# Designing a minibinder for a histidine kinase domain protein

The target is a signal transduction histidine kinase dimerisation/phosphoacceptor domain-containing protein from unclassified Acidobacteriota.

Target sequence: MVAFVLVASACGRDPKVTYARLLERAASWSASVQFTAEMARARYVPRAFVHDVLSTSVNALATIRRQIQDDRDVDARSRTQTADLCGRLAALVEDADRARALPDDRALRDIEIRLRAAAQAARGLVPLETPW

Starting binder: DEDELKEMIKLIKFKVKMAIYLAKPLFEGEDNGEDDEKKEELKEMFEKFMDFIARDVESLLEVEEEEEEEEEEEQ

Here is the predicted structure of the unmutated complex.
Amino acid sequence: MVAFVLVASACGRDPKVTYARLLERAASWSASVQFTAEMARARYVPRAFVHDVLSTSVNALATIRRQIQDDRDVDARSRTQTADLCGRLAALVEDADRARALPDDRALRDIEIRLRAAAQAARGLVPLETPW
Amino acid sequence: DEDELKEMIKLIKFKVKMAIYLAKPLFEGEDNGEDDEKKEELKEMFEKFMDFIARDVESLLEVEEEEEEEEEEEQ
């Protein structure tokens, strides 16, 4: 275990903070996937890197979805809505990972547009707006 | 939670790698695109990645603090 310098912001195990952190993680992963897709279309990144980001994000979103579903301090409607968003994000990322093998820039652009919309929806769930 | 920390470290590593990949076309001076507008877009994206990294580091420190307070042995 590694001890780090304390951050002075809200500390504690408030259930609302835990849920907000889950949503922030999902939004950060989706934004990272969105940027990776943009960089891949512009050919700034190797295909292996794109695959690594996309496949890792799928696993992370699946974990976050499960953690949302297990969070009994959040009402059932909110759990369902956010878990569904995480599921749709993961499906889009899987589609993007499959499409990256295609030489067709149109397919990548279409997926990039959909990922941007999904990332914006995820940002809308986070209480404090983020620059991504 | 140790798994959350590992996830966040991976995310930070990806963002750092993306910033490194952007730095090459930004600073080479090579004119593959004579496109100064493109270089401005790359600079904005690079600055956003630096903000992403800073935010993730702050989040990582917050998670570490909470795990230190809760956990005794699970490593």
């Amino acid at each position: 275990m590694v001890a780090f310098v304390l951050v002075a912001s809200a500390c504690g195990r408030d259930p609302k903070v835990t849920y907000a952190r889950l949503l922030e993680r999902a939004a950060s992963w989706s934004a990272s996937v969105q940027f990776t897709a943009e960089m891949a279309r512009a050919r700034y990144v190797p295909r292996a890197f794109v695959h690594d980001v996309l496949s890792t994000s799928v696993n992370a979103l699946a974990t976050i979805r499960r953690q949302i579903q297990d969070d009994r301090d959040v009402d059932a409607r909110s759990r369902t809505q956010t878990a569904d968003l995480c599921g749709r994000l993961a499906a889009l990322v899987e589609d993007a990972d499959r499409a990256r093998a295609l030489p067709d820039d149109r397919a990548l652009r279409d997926i990039e547009i959909r990922l941007r919309a999904a990332a914006q929806a995820a940002r809308g769930l986070v209480p404090l707006e983020t620059p991504w | 939670d140790e798994d959350e920390l590992k996830e966040m470290i991976k995310l930070i590593k990806f963002k750092v790698k993306m910033a490194i990949y952007l730095a090459k076309p930004l600073f080479e001076g090579e004119d593959n695109g004579e496109d100064d507008e493109k270089k401005e877009e790359l600079k904005e994206m690079f600055e956003k990645f630096m903000d992403f990294i800073a935010r993730d580091v702050e989040s990582l420190l917050e998670v570490e603090e909470e795990e230190e307070e809760e956990e005794e042995e699970e490593q």

Every structure and outcome here reflects how a computer model sees the interface, and none comes from a laboratory measurement.

## Helix 1 and its ends

Q: The binder variant P25R and the starting design are predicted to bind about equally. True or false?

A: False; the variant is predicted to bind better and becomes the running best. Pro25 made no steady contact. Arg25 hydrogen-bonds to the backbone of target Arg43 and packs against target Tyr44, so its length and polar tip probably help it engage this loop.

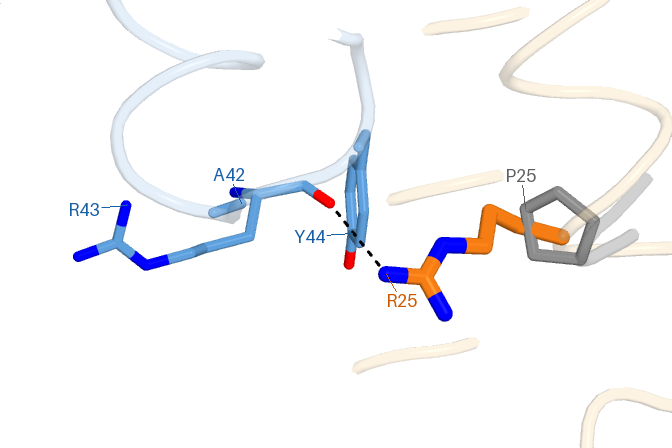
P25R beside target Arg43 and Tyr44, with the old side chain gray, the new one orange and target residues blue. Dashes in these pictures mark polar contacts in a single prediction; the description keeps to bonds found in a majority of the models.

Q: Is E4G+K10Y+E62V predicted to enhance affinity, reduce it or leave it unchanged?

A: Reduce it, so the variant is dropped. Glycine gives up Glu4's salt bridge to target Arg25, and Tyr10 loses lysine's packing on target Thr56. Position 62 makes no steady contact either way. Either loss could matter.

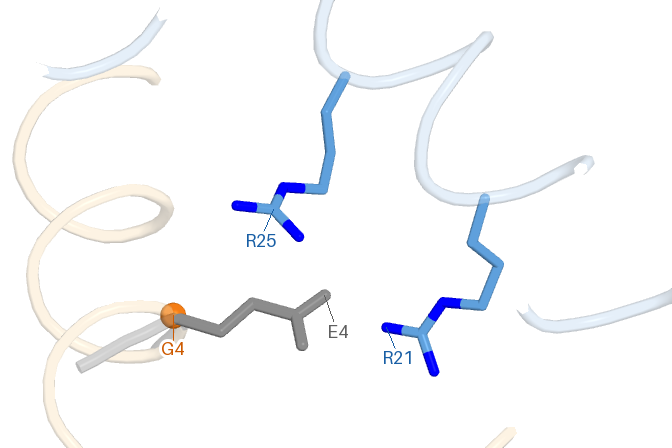
E4G near target Arg21 and Arg25.

Q: What verdict describes the predicted binding consequence of E4Q+E7T+R25F?

A: Decline. Both glutamates formed salt bridges with target Arg25; Gln4 keeps only a hydrogen bond, and Thr7 merely packs on target Trp29. Phe25 still meets target Tyr44 but cannot hydrogen-bond to the loop. Weaker polar pairing is a plausible cause.

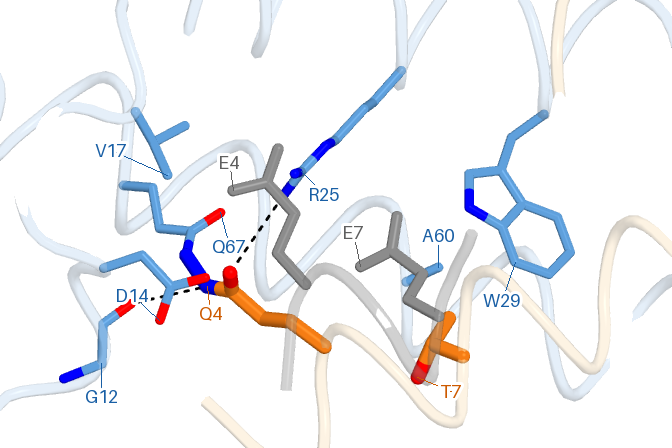
E7T and E4Q near target Arg25 and Trp29.

## Helix 2's acidic tail and the middle of helix 1

Q: E66D and the running best have about the same predicted affinity. True or false?

A: True, and Glu66 stays for now. Aspartate is shorter but keeps the salt bridge to target Arg21, suggesting that either acid can serve.

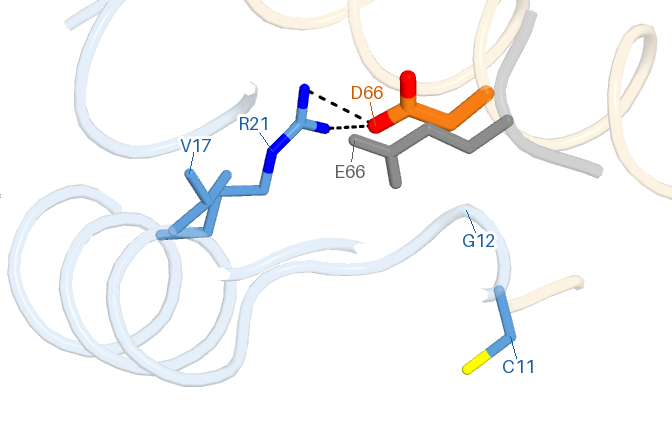
E66D near target Val17 and Arg21.

Q: How would you categorise the predicted effect of K17T+L22A+E66D on affinity?

A: Strongly enhancing; this becomes the running best. Thr17 packs on target Phe49 as lysine did, and Asp66 keeps its salt bridge. Ala22 only grazes target Met39, whereas leucine packed against Met39 and Tyr44. Meanwhile, binder Lys15 gains hydrogen bonds to target Ser32 and the Ser28 backbone. Since E66D alone was neutral, the smaller side chains at 17 and 22 may help the helix settle.

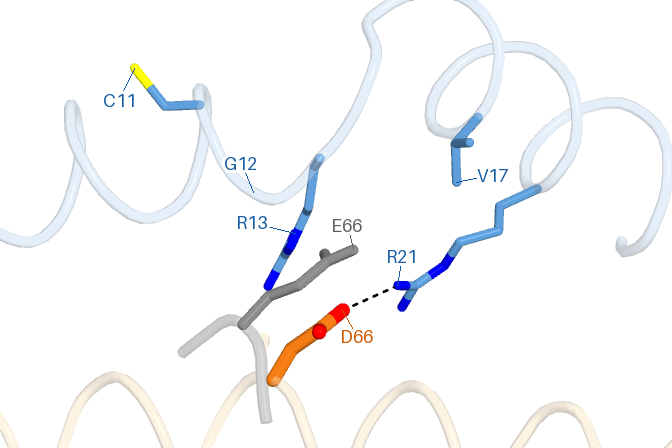
E66D near target Arg13 and Arg21.

## Contacts along both helices

Q: What is the predicted effect of Y21F+R55S+D56E on binding?

A: Decline, and a large one. Phe21 still packs on target Val45 and Pro46, and Glu56 still hydrogen-bonds to target Ser28. Ser55, however, loses arginine's salt bridge to target Glu24 and its contacts with Thr130 and Trp132. The binder shifts, perhaps for want of that anchor.

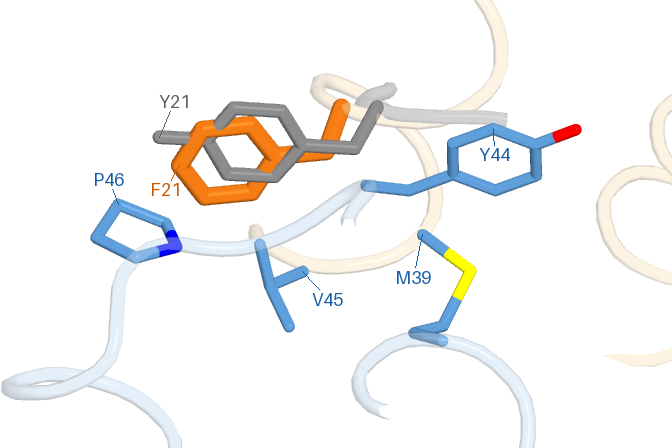
Y21F beside target Val45 and Pro46.

Q: L11M+L42Q+F49Y is expected to bind about as well as the running best. True or false?

A: False; its predicted binding is far worse. Met11 still packs on target Ser28 and Trp29, and Tyr49 on target Phe35 and Met39, but Gln42 hardly reaches target Tyr44, which leucine packed against. Polar groups may suit these hydrophobic contacts poorly.

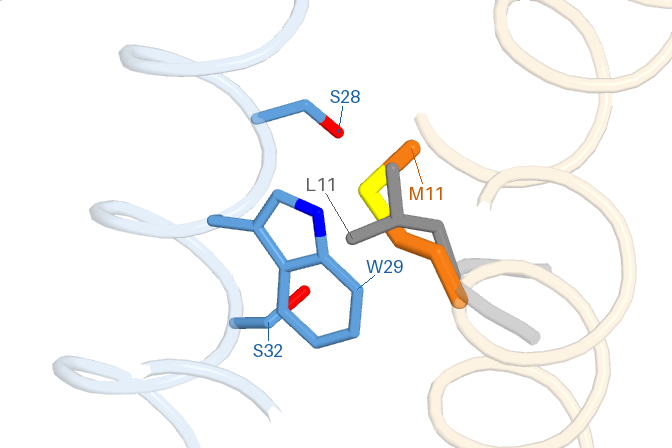
L11M beside target Ser28 and Trp29.

Q: Is L42V+K48R+E62K predicted to be affinity-enhancing, affinity-reducing or neutral?

A: Affinity-reducing. Val42 still touches target Tyr44. Arg48 keeps lysine's salt bridge to target Glu38 but loses its packing on Phe35. Lys62 pairs with target Glu24 while binder Arg55 loses that partner, so the new bridge may simply replace an existing one.

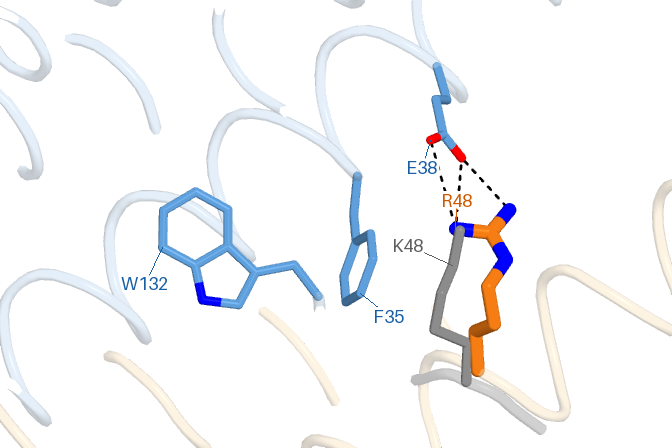
K48R near target Phe35 and Glu38.

Q: Which word sums up the predicted binding change for D56V+E62H+V63A?

A: Decline, by a wide margin. Valine cannot reproduce Asp56's hydrogen bond to target Ser28, and positions 62 and 63 lose their faint contact with target Arg21. The binder moves, suggesting that these contacts helped position it.

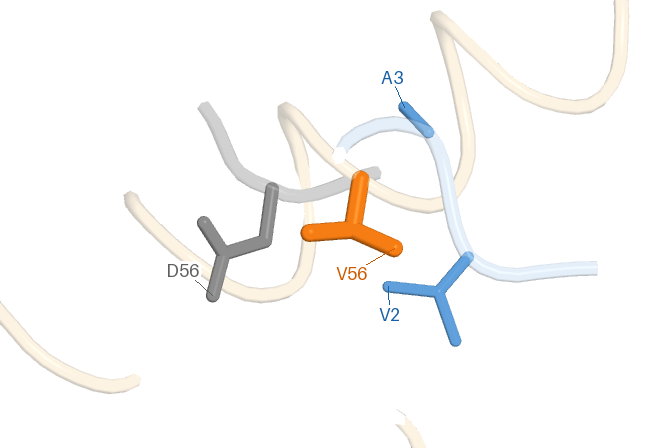
D56V with target Val2 and Ala3, the old binder laid onto the new pose.

Q: Y21W leaves predicted affinity about where it was. True or false?

A: False; it is predicted to bind worse. Tryptophan packs on target Val45 and Pro46 just as tyrosine does, so the contacts do not explain the decline.

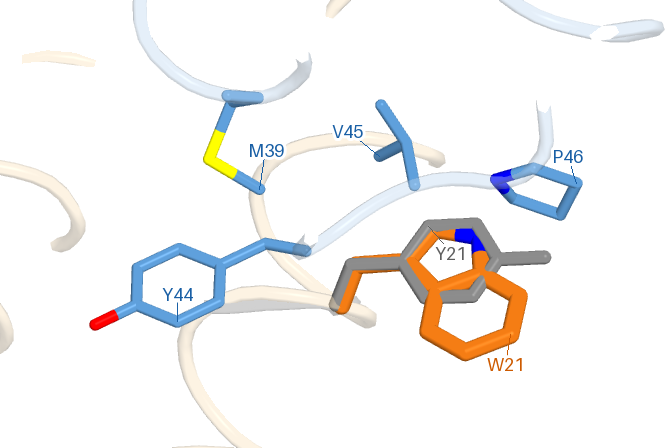
Y21W beside target Val45 and Pro46.

Q: Does E7S+F52V+V63A raise, lower or preserve predicted affinity?

A: It lowers it. Ser7 loses glutamate's contacts with target Arg25 and Trp29. Val52 touches target Ser28 and Trp132 but gives up phenylalanine's packing on Ala31 and Phe35, and Ala63 makes no steady contact. The binder shifts, possibly because the smaller side chains leave gaps.

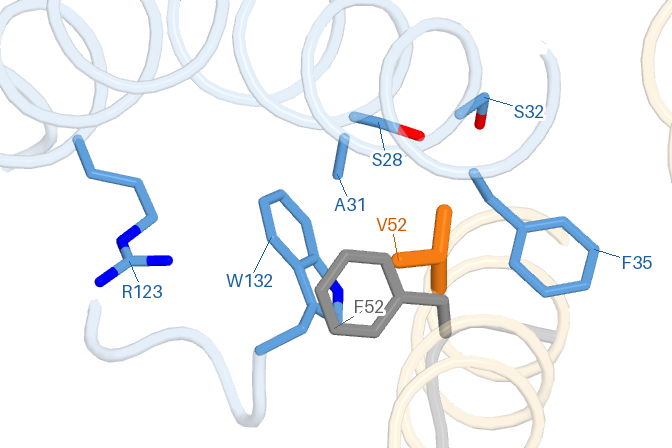
F52V near target Ala31, Phe35 and Trp132.

Q: What happens to predicted binding with K10L+Y21R+D66I?

A: Decline, and a steep one. The mutations replace a lysine grazing target Thr56, the ring on target Val45 and Pro46, and the acid paired with target Arg21. The model cannot place this binder reliably, so its new contacts cannot be interpreted.

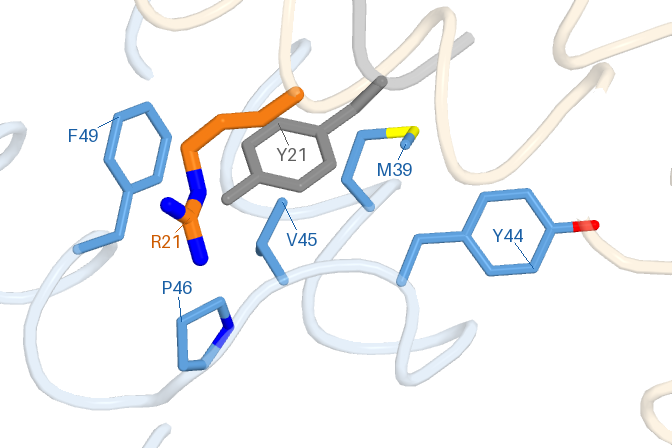
Y21R near target Val45 and Pro46.

## The hydrophobic centre and its rim

Q: F14I+M18L+S59F roughly matches the running best in predicted affinity. True or false?

A: False; it is predicted to bind better and becomes the running best. Ile14 keeps only target Trp29 and Val53 from phenylalanine's wider set of partners. Leu18 packs on target Phe35, Thr36 and Phe49, trading methionine's Ser32 contact for Met39. Phe59 lies against target Arg21 and Glu24, where serine only brushed Glu24. A better fit seems likely, though no mutation is isolated.

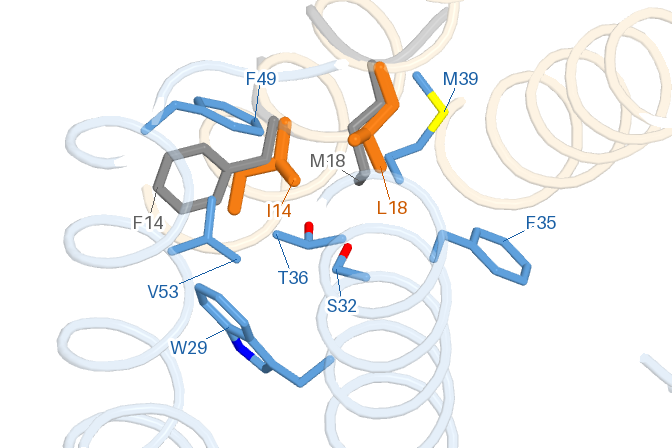
M18L and F14I among target Trp29, Phe35, Met39, Phe49 and Val53.

Q: Would you class F49Y+F52I+R55K as enhancing, reducing or neutral for predicted affinity?

A: Sharply reducing. Tyr49 loses target Met39, and Ile52 loses target Ala31, Phe35 and Arg123 as the binder shifts. Lys55 keeps neither arginine's bridge to target Glu24 nor its packing on Trp132, so positive charge alone does not preserve those contacts here.

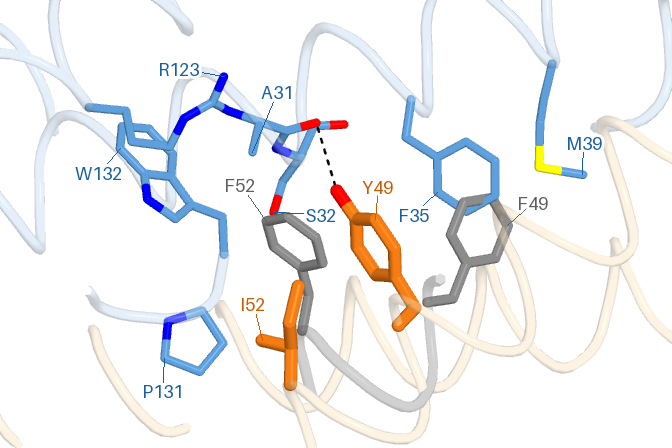
F52I and F49Y near target Phe35, Met39 and Trp132.

Q: What verdict describes the predicted consequence of L42V for binding?

A: Decline, and a severe one. Valine still packs on target Tyr44, while binder Phe52 loses target Arg123. These small changes hardly explain the drop; valine's shorter reach or weaker preference for helices may contribute.

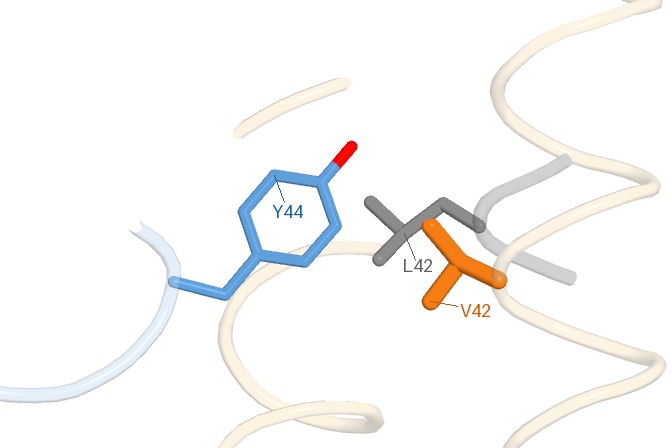
L42V beside target Tyr44.

Q: F49I and the running best are predicted to bind about equally. True or false?

A: True, and the binder keeps Phe49. Isoleucine retains target Phe35 but loses Met39, while binder Met45 gains contact with Phe35. A hydrophobic side chain seems sufficient here, even without a ring.

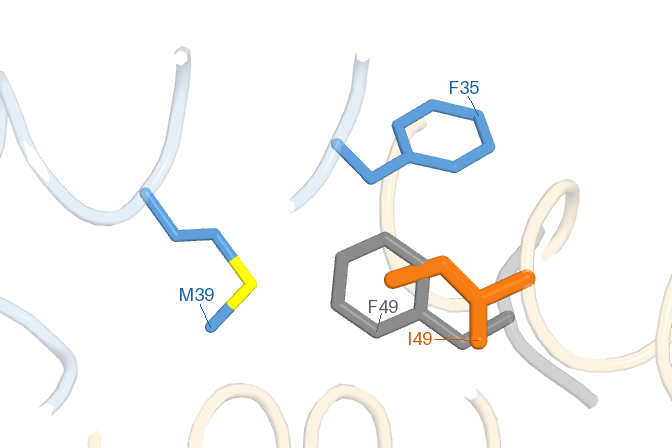
F49I beside target Phe35 and Met39.

Q: Is K48I expected to strengthen, weaken or preserve binding?

A: Weaken it greatly. Lysine both packed on target Phe35 and formed a salt bridge with Glu38. Isoleucine does neither, meeting target Trp132 as the binder shifts. The bridge also vanished harmlessly with F49I, so lysine's long, packing stem may matter as well as its charge.

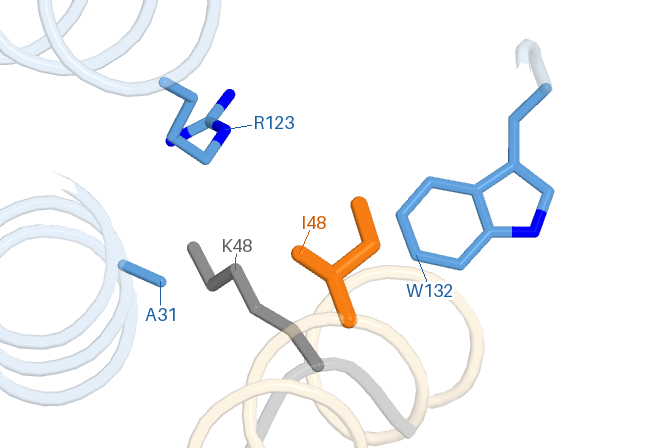
K48I near target Arg123 and Trp132, the old binder laid onto the new pose.

Q: Which verdict fits the predicted binding effect of L11A+L18F+E69M?

A: Decline. Ala11 keeps target Trp29 but loses Ser28, and position 69 makes no steady contact before or after. Phe18 adds target Val45, Val50 and Val53 to leucine's partners, yet the binder shifts and its Glu4 loses target Arg21 and Arg25. Extra central bulk may come at the expense of the rim.

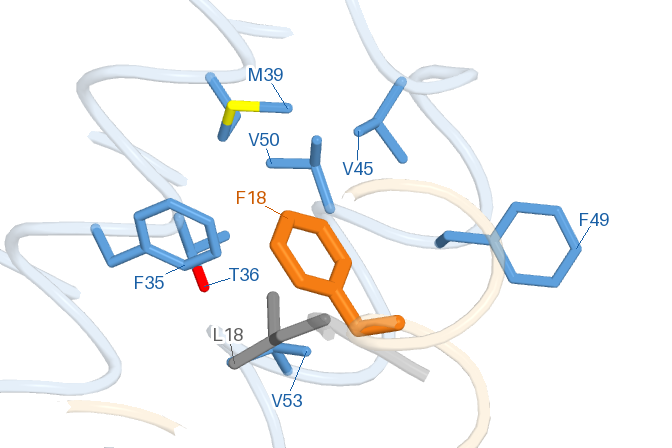
L18F among target Phe35, Met39, Phe49 and Val53, the old binder laid onto the new pose.

## What the target wants

The best design carries F14I+K17T+M18L+L22A+P25R+S59F+E66D. It is predicted to bind far better than the start, with a confidently modelled interface.

Final binder: DEDELKEMIKLIKIKVTLAIYAAKRLFEGEDNGEDDEKKEELKEMFEKFMDFIARDVEFLLEVEEDEEEEEEEEQ

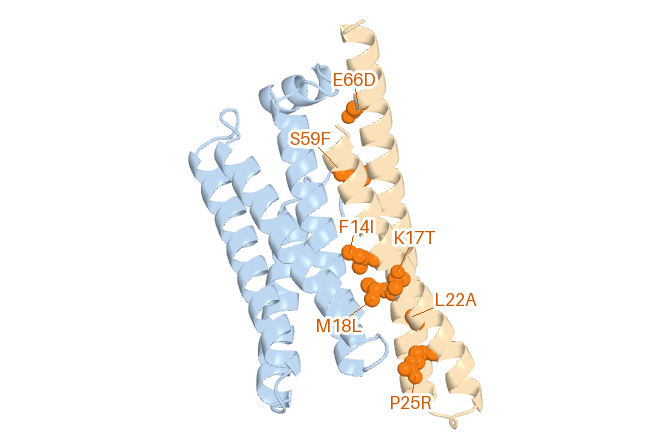
The final complex, with the target pale blue, the binder pale orange and side chains that differ from the start as orange spheres.

The predictions favor a hydrophobic centre: binder Leu11, Ile14, Leu18, Phe52 and phenylalanine or isoleucine at 49, covering target Trp29, Phe35, Met39, Phe49 and Val53. At the target's Arg43–Pro46 loop, they favor binder Tyr21, Arg25 and Leu42, with small residues nearby at 17 and 22.

Around that centre, they favor complementary polar groups. Binder acids at 4, 7 and 66 meet target Arg21 and Arg25, with binder Phe59 also packing on Arg21. Binder Lys48 and Arg55 pair with target Glu38 and Glu24, and binder Lys15 and Asp56 hydrogen-bond to target Ser28.

The clearest changes to avoid are Y21W, L42V and K48I, each of which lowers predicted affinity alone. Removing the acids at 4, 7 or 56, replacing Phe52 or Arg55, and putting tyrosine at 49 also look unfavorable, though that evidence comes only from combined mutations.